User: How does an antibody grip a mostly helical surface where acidic side chains crowd around a few nonpolar ones? My target is a DUF86 domain-containing protein from Methanomicrobiales.

Target: MNSRDVAYLKHILEAISYIEDFSEKIGSADELKSHPLERAGIERMLTIIGEAAKNISPDMRKEFSNLPWREITGMRDKIMHHYFGVDYEAVYETVIHDIPELKKEIAGILKELEK

Starting Fv: VH: DVQLQESGPSLVKPSQTLSLTCSVTGDPINNERSSWIRKFPGNRLEYMGFVNENGYTDYNPSLKSRISITRDTSKNQYYLDLNSVTTEDTATYYCANSYAKYWGQGTLVTVSA VL: DIVLTQSPATLSVTPGNSVSLSCRASQSAFKRLHWYQQKSHESPRLLIKYTDELHSGIPSRFSGSGSGTDFTLSINSVETEDFGMYFCQQSTIYGYTFGGGTKLEIK

Here is the predicted structure of the unmutated complex.
Amino acid sequence: MNSRDVAYLKHILEAISYIEDFSEKIGSADELKSHPLERAGIERMLTIIGEAAKNISPDMRKEFSNLPWREITGMRDKIMHHYFGVDYEAVYETVIHDIPELKKEIAGILKELEK
Amino acid sequence: DVQLQESGPSLVKPSQTLSLTCSVTGDPINNERSSWIRKFPGNRLEYMGFVNENGYTDYNPSLKSRISITRDTSKNQYYLDLNSVTTEDTATYYCANSYAKYWGQGTLVTVSA
Amino acid sequence: DIVLTQSPATLSVTPGNSVSLSCRASQSAFKRLHWYQQKSHESPRLLIKYTDELHSGIPSRFSGSGSGTDFTLSINSVETEDFGMYFCQQSTIYGYTFGGGTKLEIK
Repeated sequence: MNSRDVAYLKHILEAISYIEDFSEKIGSADELKSHPLERAGIERMLTIIGEAAKNISPDMRKEFSNLPWREITGMRDKIMHHYFGVDYEAVYETVIHDIPELKKEIAGILKELEK
Repeated sequence: DVQLQESGPSLVKPSQTLSLTCSVTGDPINNERSSWIRKFPGNRLEYMGFVNENGYTDYNPSLKSRISITRDTSKNQYYLDLNSVTTEDTATYYCANSYAKYWGQGTLVTVSA
Repeated sequence: DIVLTQSPATLSVTPGNSVSLSCRASQSAFKRLHWYQQKSHESPRLLIKYTDELHSGIPSRFSGSGSGTDFTLSINSVETEDFGMYFCQQSTIYGYTFGGGTKLEIK
């Protein structure tokens, strides 16, 4: 029974839905600088995604090894560079180019597990 | 538009440090990532690393112990230092901006005794 | 590291015909896959970023598709100026890597 894995996968999808809400009106990395509340929300949700992914069992990761689990678990590191601050370009590119793909993949895993 | 130009020696002896300069015109380098990429004989491309607008560096792990990428925003230049070169480092070296939208012309560096 | 395998290594085509170039990743790169063209004695130039975003100034006969591990660059109605090398590149946190290239040459 992978109930803990299912819970973490659902946490990832929930965090994604918040990111979608926060980024709805943001069309560029430069716009993130002028939307500090939305940016902080996105940063927090990316951290939650990475941490939830770290808690997904090795067996689940092996079964779905096509997914770039290291990229997913490293979400916070993509946006936060120790001593250098937030990388706004990385945040924006992750939201626009990675999150939609992650959403599709995680939803697909959950659909397979319901069988 | 942004233009990038590499400069430096075309011949370096083994065990020396390869030092190259990228001069940028059109935009300040502090606005985006500053990258180095090299092309070996036989058309293989290797991403070497970058320095970003905040000063953060990220290097190819295979080069991490001997590479340094730095910048001087007052001169709008950034630099590659590759230590302890061998003949395997013979390549055409390119500087490039974020997402490699603009590339320099490339400079051939030969490492030979 | 994510290994990118490009095929075919060489593709011969008569101008006016259409071609597709393949890039396969050893692990999902999501959509972080980019395409470059390099003609003889020139620097590489960006054609497609993020799988399917046509770079500014690139002719619309170029297009990209795919996701995850399988990516394609399509050239509709090849022109004589299109001959040269084509490289794919991925930009995940695993470290940026390039494919080995496909040479597009006149038949």

Reply: It has to cover nonpolar surface while finding partners for the charges it buries. All structures and binding changes here come from computation, not measurement. Binder residues carry HC or LC, for heavy or light chain; unprefixed residues are the target's. Numbering runs sequentially along each chain. Each design modifies the reference, the best so far.

User: Any binding penalty or bonus from HC p.Tyr56Gly, HC p.Tyr99Trp and LC p.Arg32Lys?

Reply: A predicted penalty. In the reference, HC Tyr56 rests against His81 and Phe84, HC Tyr99 meets Glu89 and Glu93, and LC Arg32 forms salt bridges with Glu71 and Asp98. The variant cannot be placed reliably, so the responsible mutation is unclear.

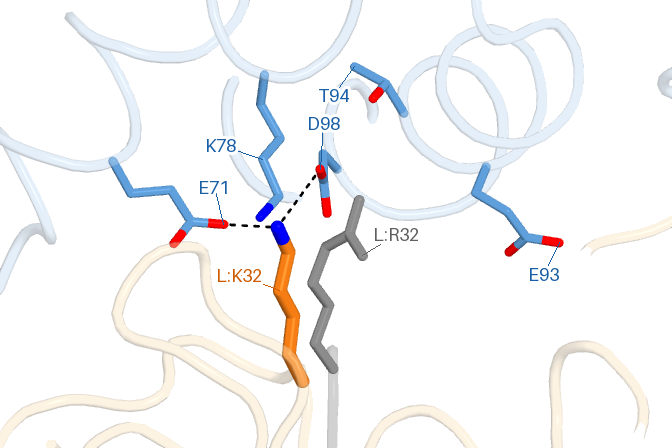
LC p.Arg32Lys, old side chain gray and new orange, with target residues including Glu71, Lys78 and Asp98 in blue. Here and below, any dashes link polar atoms that lie close in one sampled model; the text goes by what most predictions agree on, which may be fewer bonds.

User: Should HC p.Asn54Glu, HC p.Ser98Gly, HC p.Tyr99Ile and LC p.Tyr94Asp leave binding intact, or change it?

Reply: Change it, much for the worse, in the prediction. HC Asn54 and HC Ser98 only graze the target, but both tyrosines make packing contacts, and LC Tyr94 hydrogen-bonds to the Arg70 and Glu71 backbone. No dependable structure shows what replaces this.

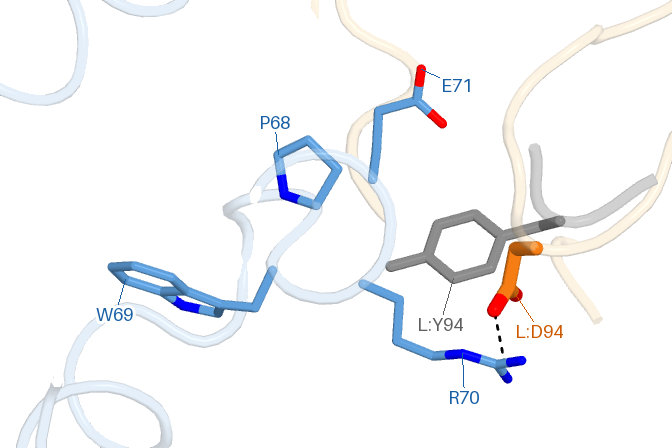
LC p.Tyr94Asp near Arg70 and Glu71.

User: What's the effect of LC p.Tyr50Ser, in brief?

Reply: Strongly negative, as modelled. The tyrosine hydrogen-bonds to Glu93 and lies against it and His97. Serine keeps a hydroxyl but probably lacks the necessary reach and surface; its placement is uncertain.

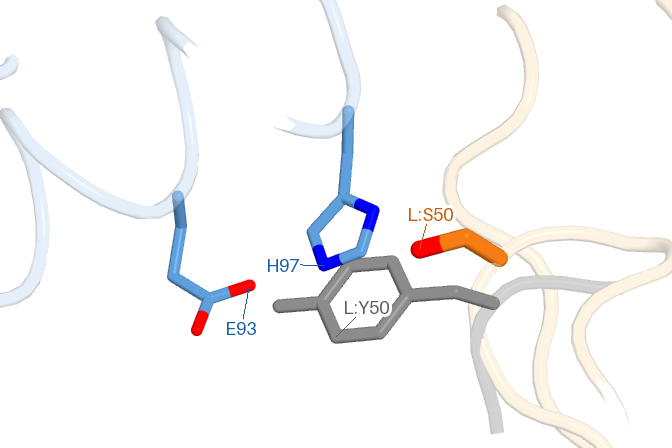
LC p.Tyr50Ser with Glu93 and His97.

User: Summarise the binding consequence of LC p.Glu53Pro.

Reply: Reduced predicted binding. Glutamate hydrogen-bonds to His97, whereas proline, lacking a polar side chain, makes no lasting contact. That lost bond plausibly explains the cost.

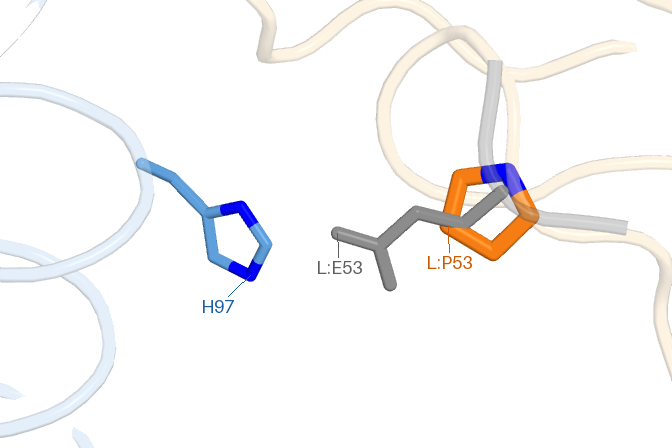
LC p.Glu53Pro with His97.

User: Can you help me understand how HC p.Tyr56Gly, LC p.Phe30Ile, LC p.Ile93Val and LC p.Tyr94Lys affect recognition?

Reply: Predicted recognition suffers badly. LC Phe30 normally nestles among Pro68, Ile72, Asp98, Glu101 and Leu102, while LC Ile93 meets Glu71 and Lys78. Removing three aromatic rings may strip away too much packing, though no trustworthy arrangement confirms it.

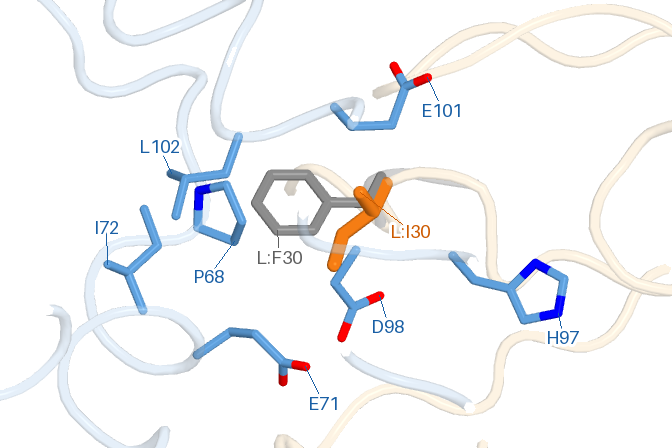
LC p.Phe30Ile, overlaid on the reference pose, near Pro68, Ile72 and Leu102.

User: Any penalty or bonus from HC p.Gly55Asp, HC p.Tyr99Phe, LC p.Thr92Ala and LC p.Tyr94Ile?

Reply: A large computed penalty. The original residues touch Phe84, Glu89, Glu93, Arg70 and Glu71, some only lightly. The new complex is too uncertain to apportion blame.

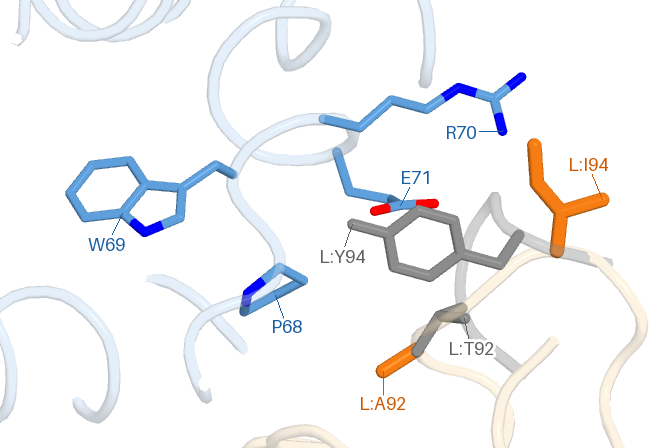
LC p.Tyr94Ile and LC p.Thr92Ala near Pro68, Arg70 and Glu71.

User: Should LC p.Thr92Leu leave binding intact, or change it?

Reply: Change it for the better, by prediction, making this the reference. Threonine just brushes Glu71; leucine settles against Pro68, whose nonpolar ring suits it. That apparently outweighs losing the LC Arg32 bridge to Glu71, LC Ser28 packing against Pro68 and the LC Tyr94 bond to Arg70's backbone.

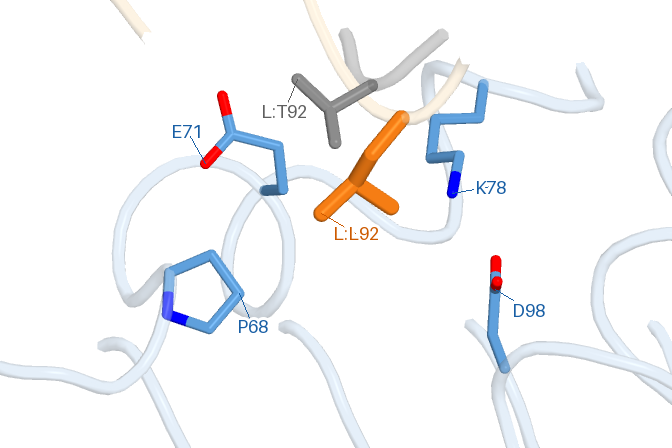
LC p.Thr92Leu near Pro68 and Glu71.

User: What's the effect of HC p.Glu32Gln?

Reply: Neutral, as predicted. Neither side chain engages the target consistently, so the charge seems unimportant here. The reference stays.

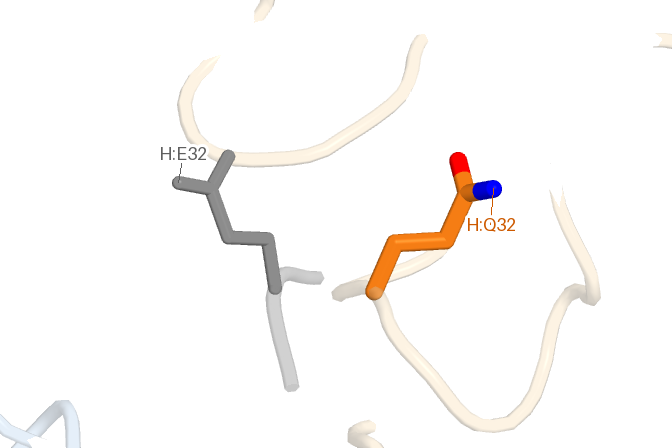
HC p.Glu32Gln, with no target residue close enough to draw.

User: Summarise the consequence of LC p.Leu92His.

Reply: Reduced binding in the model. Histidine lies against Glu71 instead of Pro68. Although HC Ser98 gains a hydrogen bond to Glu89 and LC Arg32 escapes the like-charged Lys78, leucine's nonpolar contact appears worth more.

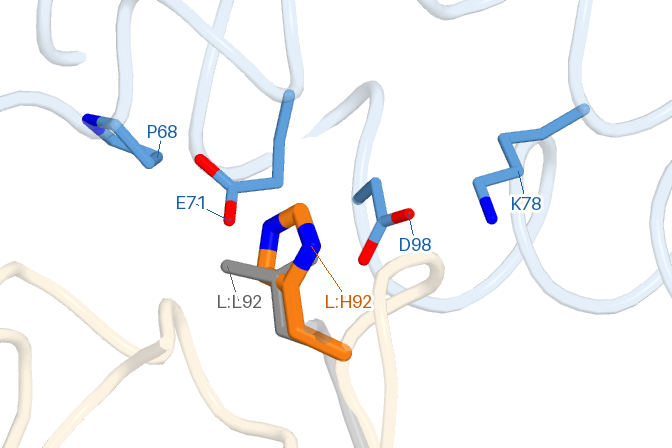
LC p.Leu92His near Pro68 and Glu71.

User: How does HC p.Asn31Ser affect recognition?

Reply: Predicted recognition looks essentially the same, so the reference stays. Neither residue holds a target contact, and LC Arg32 again leaves Lys78 without evident benefit.

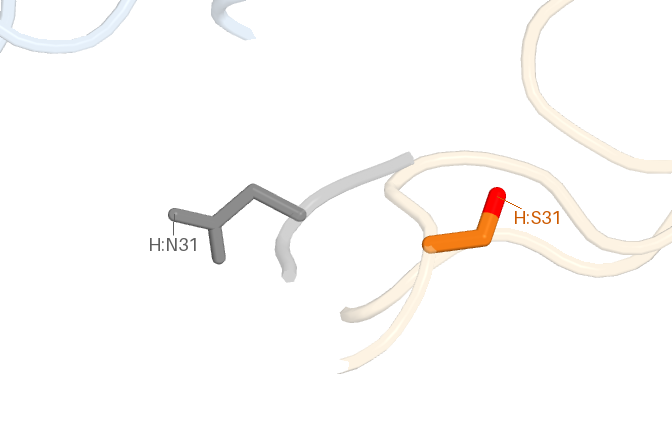
HC p.Asn31Ser, the old binder overlaid on the new pose, with no target residue nearby.

User: Any penalty or bonus from HC p.Arg33Asp, HC p.Tyr56Phe, HC p.Tyr99His and LC p.Tyr94Leu?

Reply: A predicted penalty. Reversing HC Arg33's charge removes its salt bridge to Asp87, which also loses a hydrogen bond from HC Asn52. HC His99 and LC Leu94 give up the tyrosines' hydrogen bonds to Glu93 and Arg70, respectively. HC Phe56 keeps His81 but trades Phe84 for His82. The polar losses together probably outweigh a new bond from LC Ser67 to Lys104.

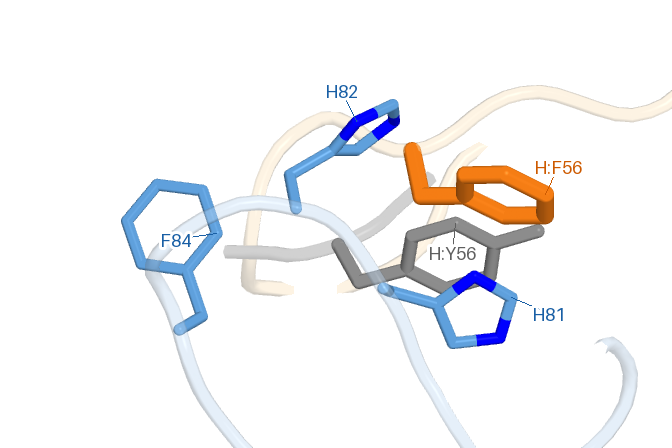
HC p.Tyr56Phe with His81, His82 and Phe84.

User: Should HC p.Glu32Gln, HC p.Tyr99Gln, HC p.Ala100Leu and LC p.Tyr94Asp leave binding intact, or change it?

Reply: Change it for the better, as computed; all four enter the reference. The contacts don't explain why. HC Gln99 only skims Glu89 and Glu93, and LC Asp94 skims Arg70, where the tyrosines make hydrogen bonds. The other two positions stay unengaged. LC p.Tyr94Asp also belongs to an earlier, much poorer design, so a group's result cannot judge each member.

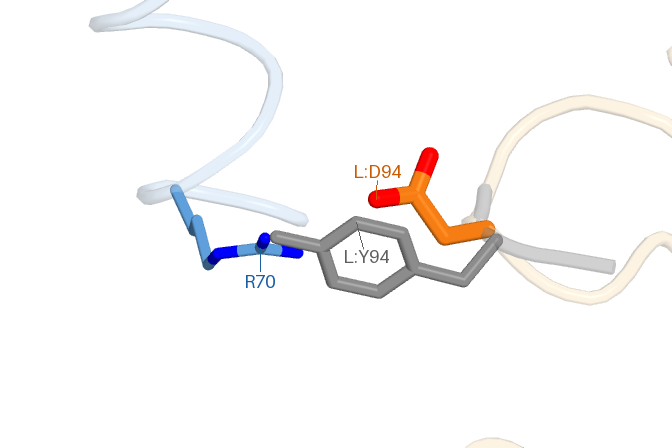
LC p.Tyr94Asp with Arg70.

User: What's the effect of LC p.Lys31Arg, LC p.Ile93Ser and LC p.Gly95Thr?

Reply: Neutral, by prediction, and the reference stays. LC Arg31 and LC Ser93 preserve packing against Glu101 and Glu71, respectively, while LC position 95 remains unengaged. LC Leu92 gains contact with Glu71, and LC Arg32 loses a bridge to Glu93.

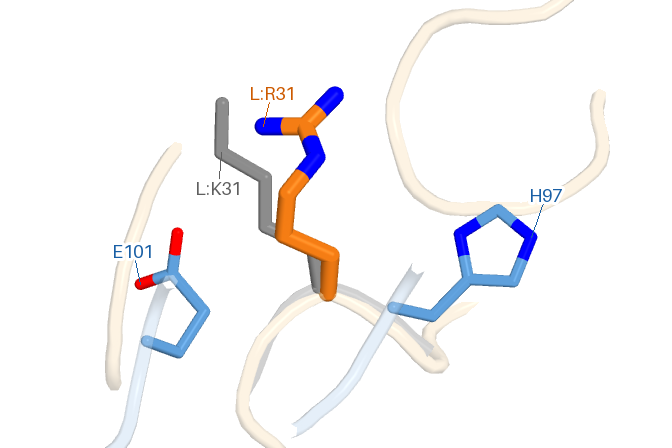
LC p.Lys31Arg with His97 and Glu101.

User: Summarise the consequence of HC p.Ser34Arg, LC p.Ala29Met and LC p.Gly95Thr.

Reply: Enhanced predicted binding, and all three carry forward. None touches the target consistently, before or after, so the effect may come through loop shape. LC Gln27 gains a hydrogen bond to Glu71, and LC Ser28 settles against Asn66, altering its bond to that backbone. LC Arg32 loses its Glu93 bridge and its packing against Asp98.

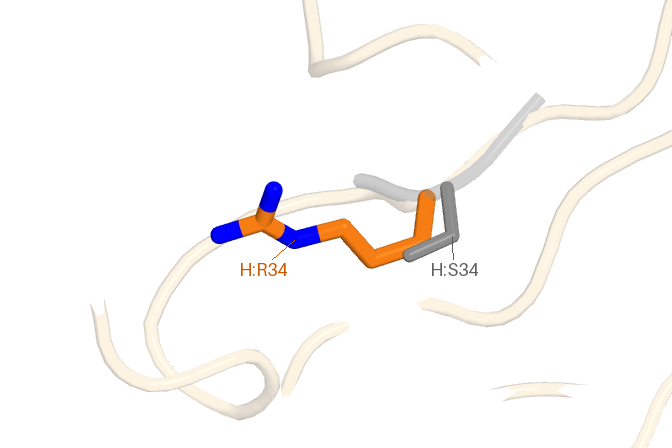
HC p.Ser34Arg, with no target residue within drawing range.

User: I wonder how LC p.Phe30Trp, LC p.Tyr50Arg and LC p.Leu92Arg affect recognition.

Reply: Modelled recognition suffers greatly. These replace the packing around Pro68 and the tyrosine serving Glu93 and His97. Tryptophan may be too bulky, or arginine a poor substitute despite nearby acids, but no reliable complex emerges to distinguish these ideas.

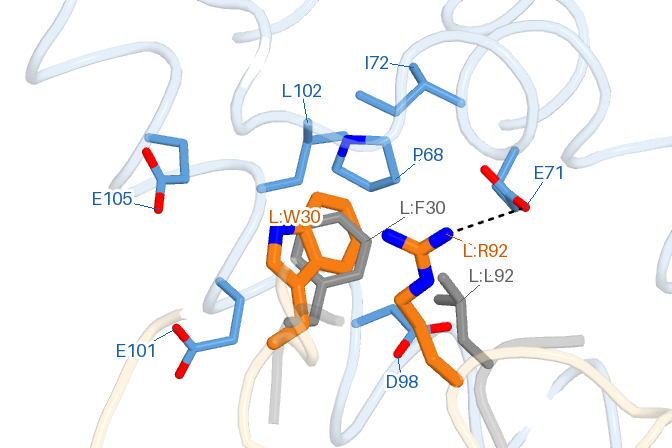
LC p.Phe30Trp and LC p.Leu92Arg near Pro68, Glu71, Ile72 and Leu102.

User: Any penalty or bonus from HC p.Gln32His, HC p.Glu53Asp, LC p.Tyr50Ser and LC p.Ile93Arg?

Reply: A large predicted penalty. HC position 32 remains peripheral, and HC Asp53 preserves a bridge to Lys33. LC Ser50 hydrogen-bonds to His97 but loses the ring packing and Glu93 bond. LC Arg93 turns packing against Glu71 into a salt bridge, yet presses against positive Arg70. LC Leu92 leaves Pro68, while HC Gln99 gains a bond to Glu89. LC p.Tyr50Ser, costly alone, is a likely contributor.

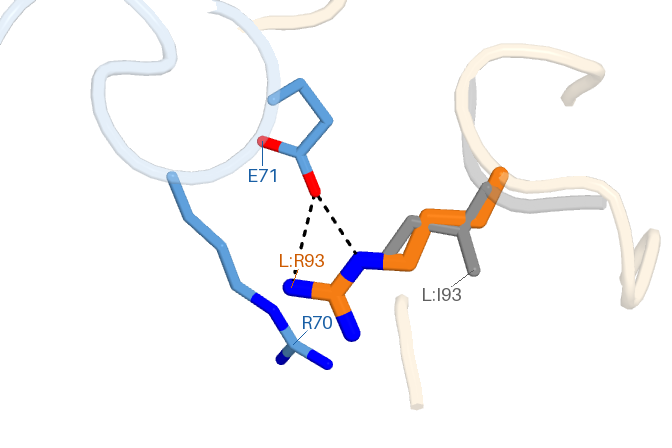
LC p.Ile93Arg with Arg70 and Glu71.

User: Which design comes out best?

Reply: The one combining HC p.Glu32Gln, p.Ser34Arg, p.Tyr99Gln and p.Ala100Leu with LC p.Ala29Met, p.Thr92Leu, p.Tyr94Asp and p.Gly95Thr. It is predicted to bind far better than the start, with a confidently modelled interface.

Final Fv: VH: DVQLQESGPSLVKPSQTLSLTCSVTGDPINNQRRSWIRKFPGNRLEYMGFVNENGYTDYNPSLKSRISITRDTSKNQYYLDLNSVTTEDTATYYCANSQLKYWGQGTLVTVSA VL: DIVLTQSPATLSVTPGNSVSLSCRASQSMFKRLHWYQQKSHESPRLLIKYTDELHSGIPSRFSGSGSGTDFTLSINSVETEDFGMYFCQQSLIDTYTFGGGTKLEIK

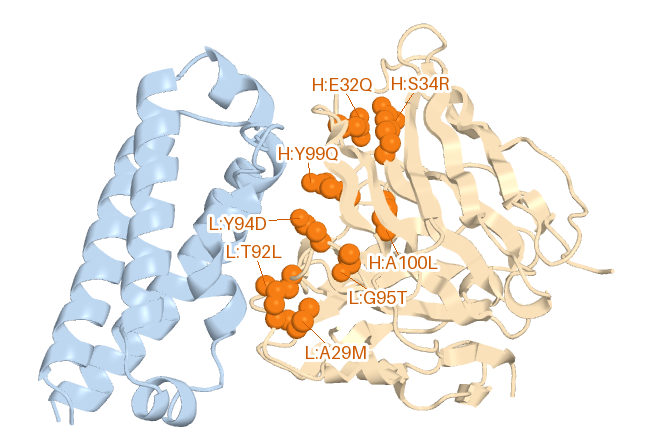
The final complex, target pale blue and binder pale orange, with side chains differing from the start as orange spheres.

User: What does this target want from a binder?

Reply: Judging by single mutations, the predictions favor nonpolar LC Leu92 against Pro68, aromatic, hydrogen-bonding LC Tyr50 at Glu93 and His97, and glutamate over proline at LC position 53.

Less directly, they favor aromatic packing from LC Phe30 near Ile72 and Leu102, and from HC Tyr56 at His81 and Phe84. Complementary charges accompany these: HC Arg33 with Asp87, HC Glu53 with Lys33, LC Lys31 with Glu101, and LC Arg32 with Asp98. HC position 99 and LC position 94 need not be aromatic.

They disfavor shrinking LC Tyr50 to serine or replacing LC Leu92 with histidine and, more tentatively, reversing HC Arg33's charge or crowding Arg70 with another arginine.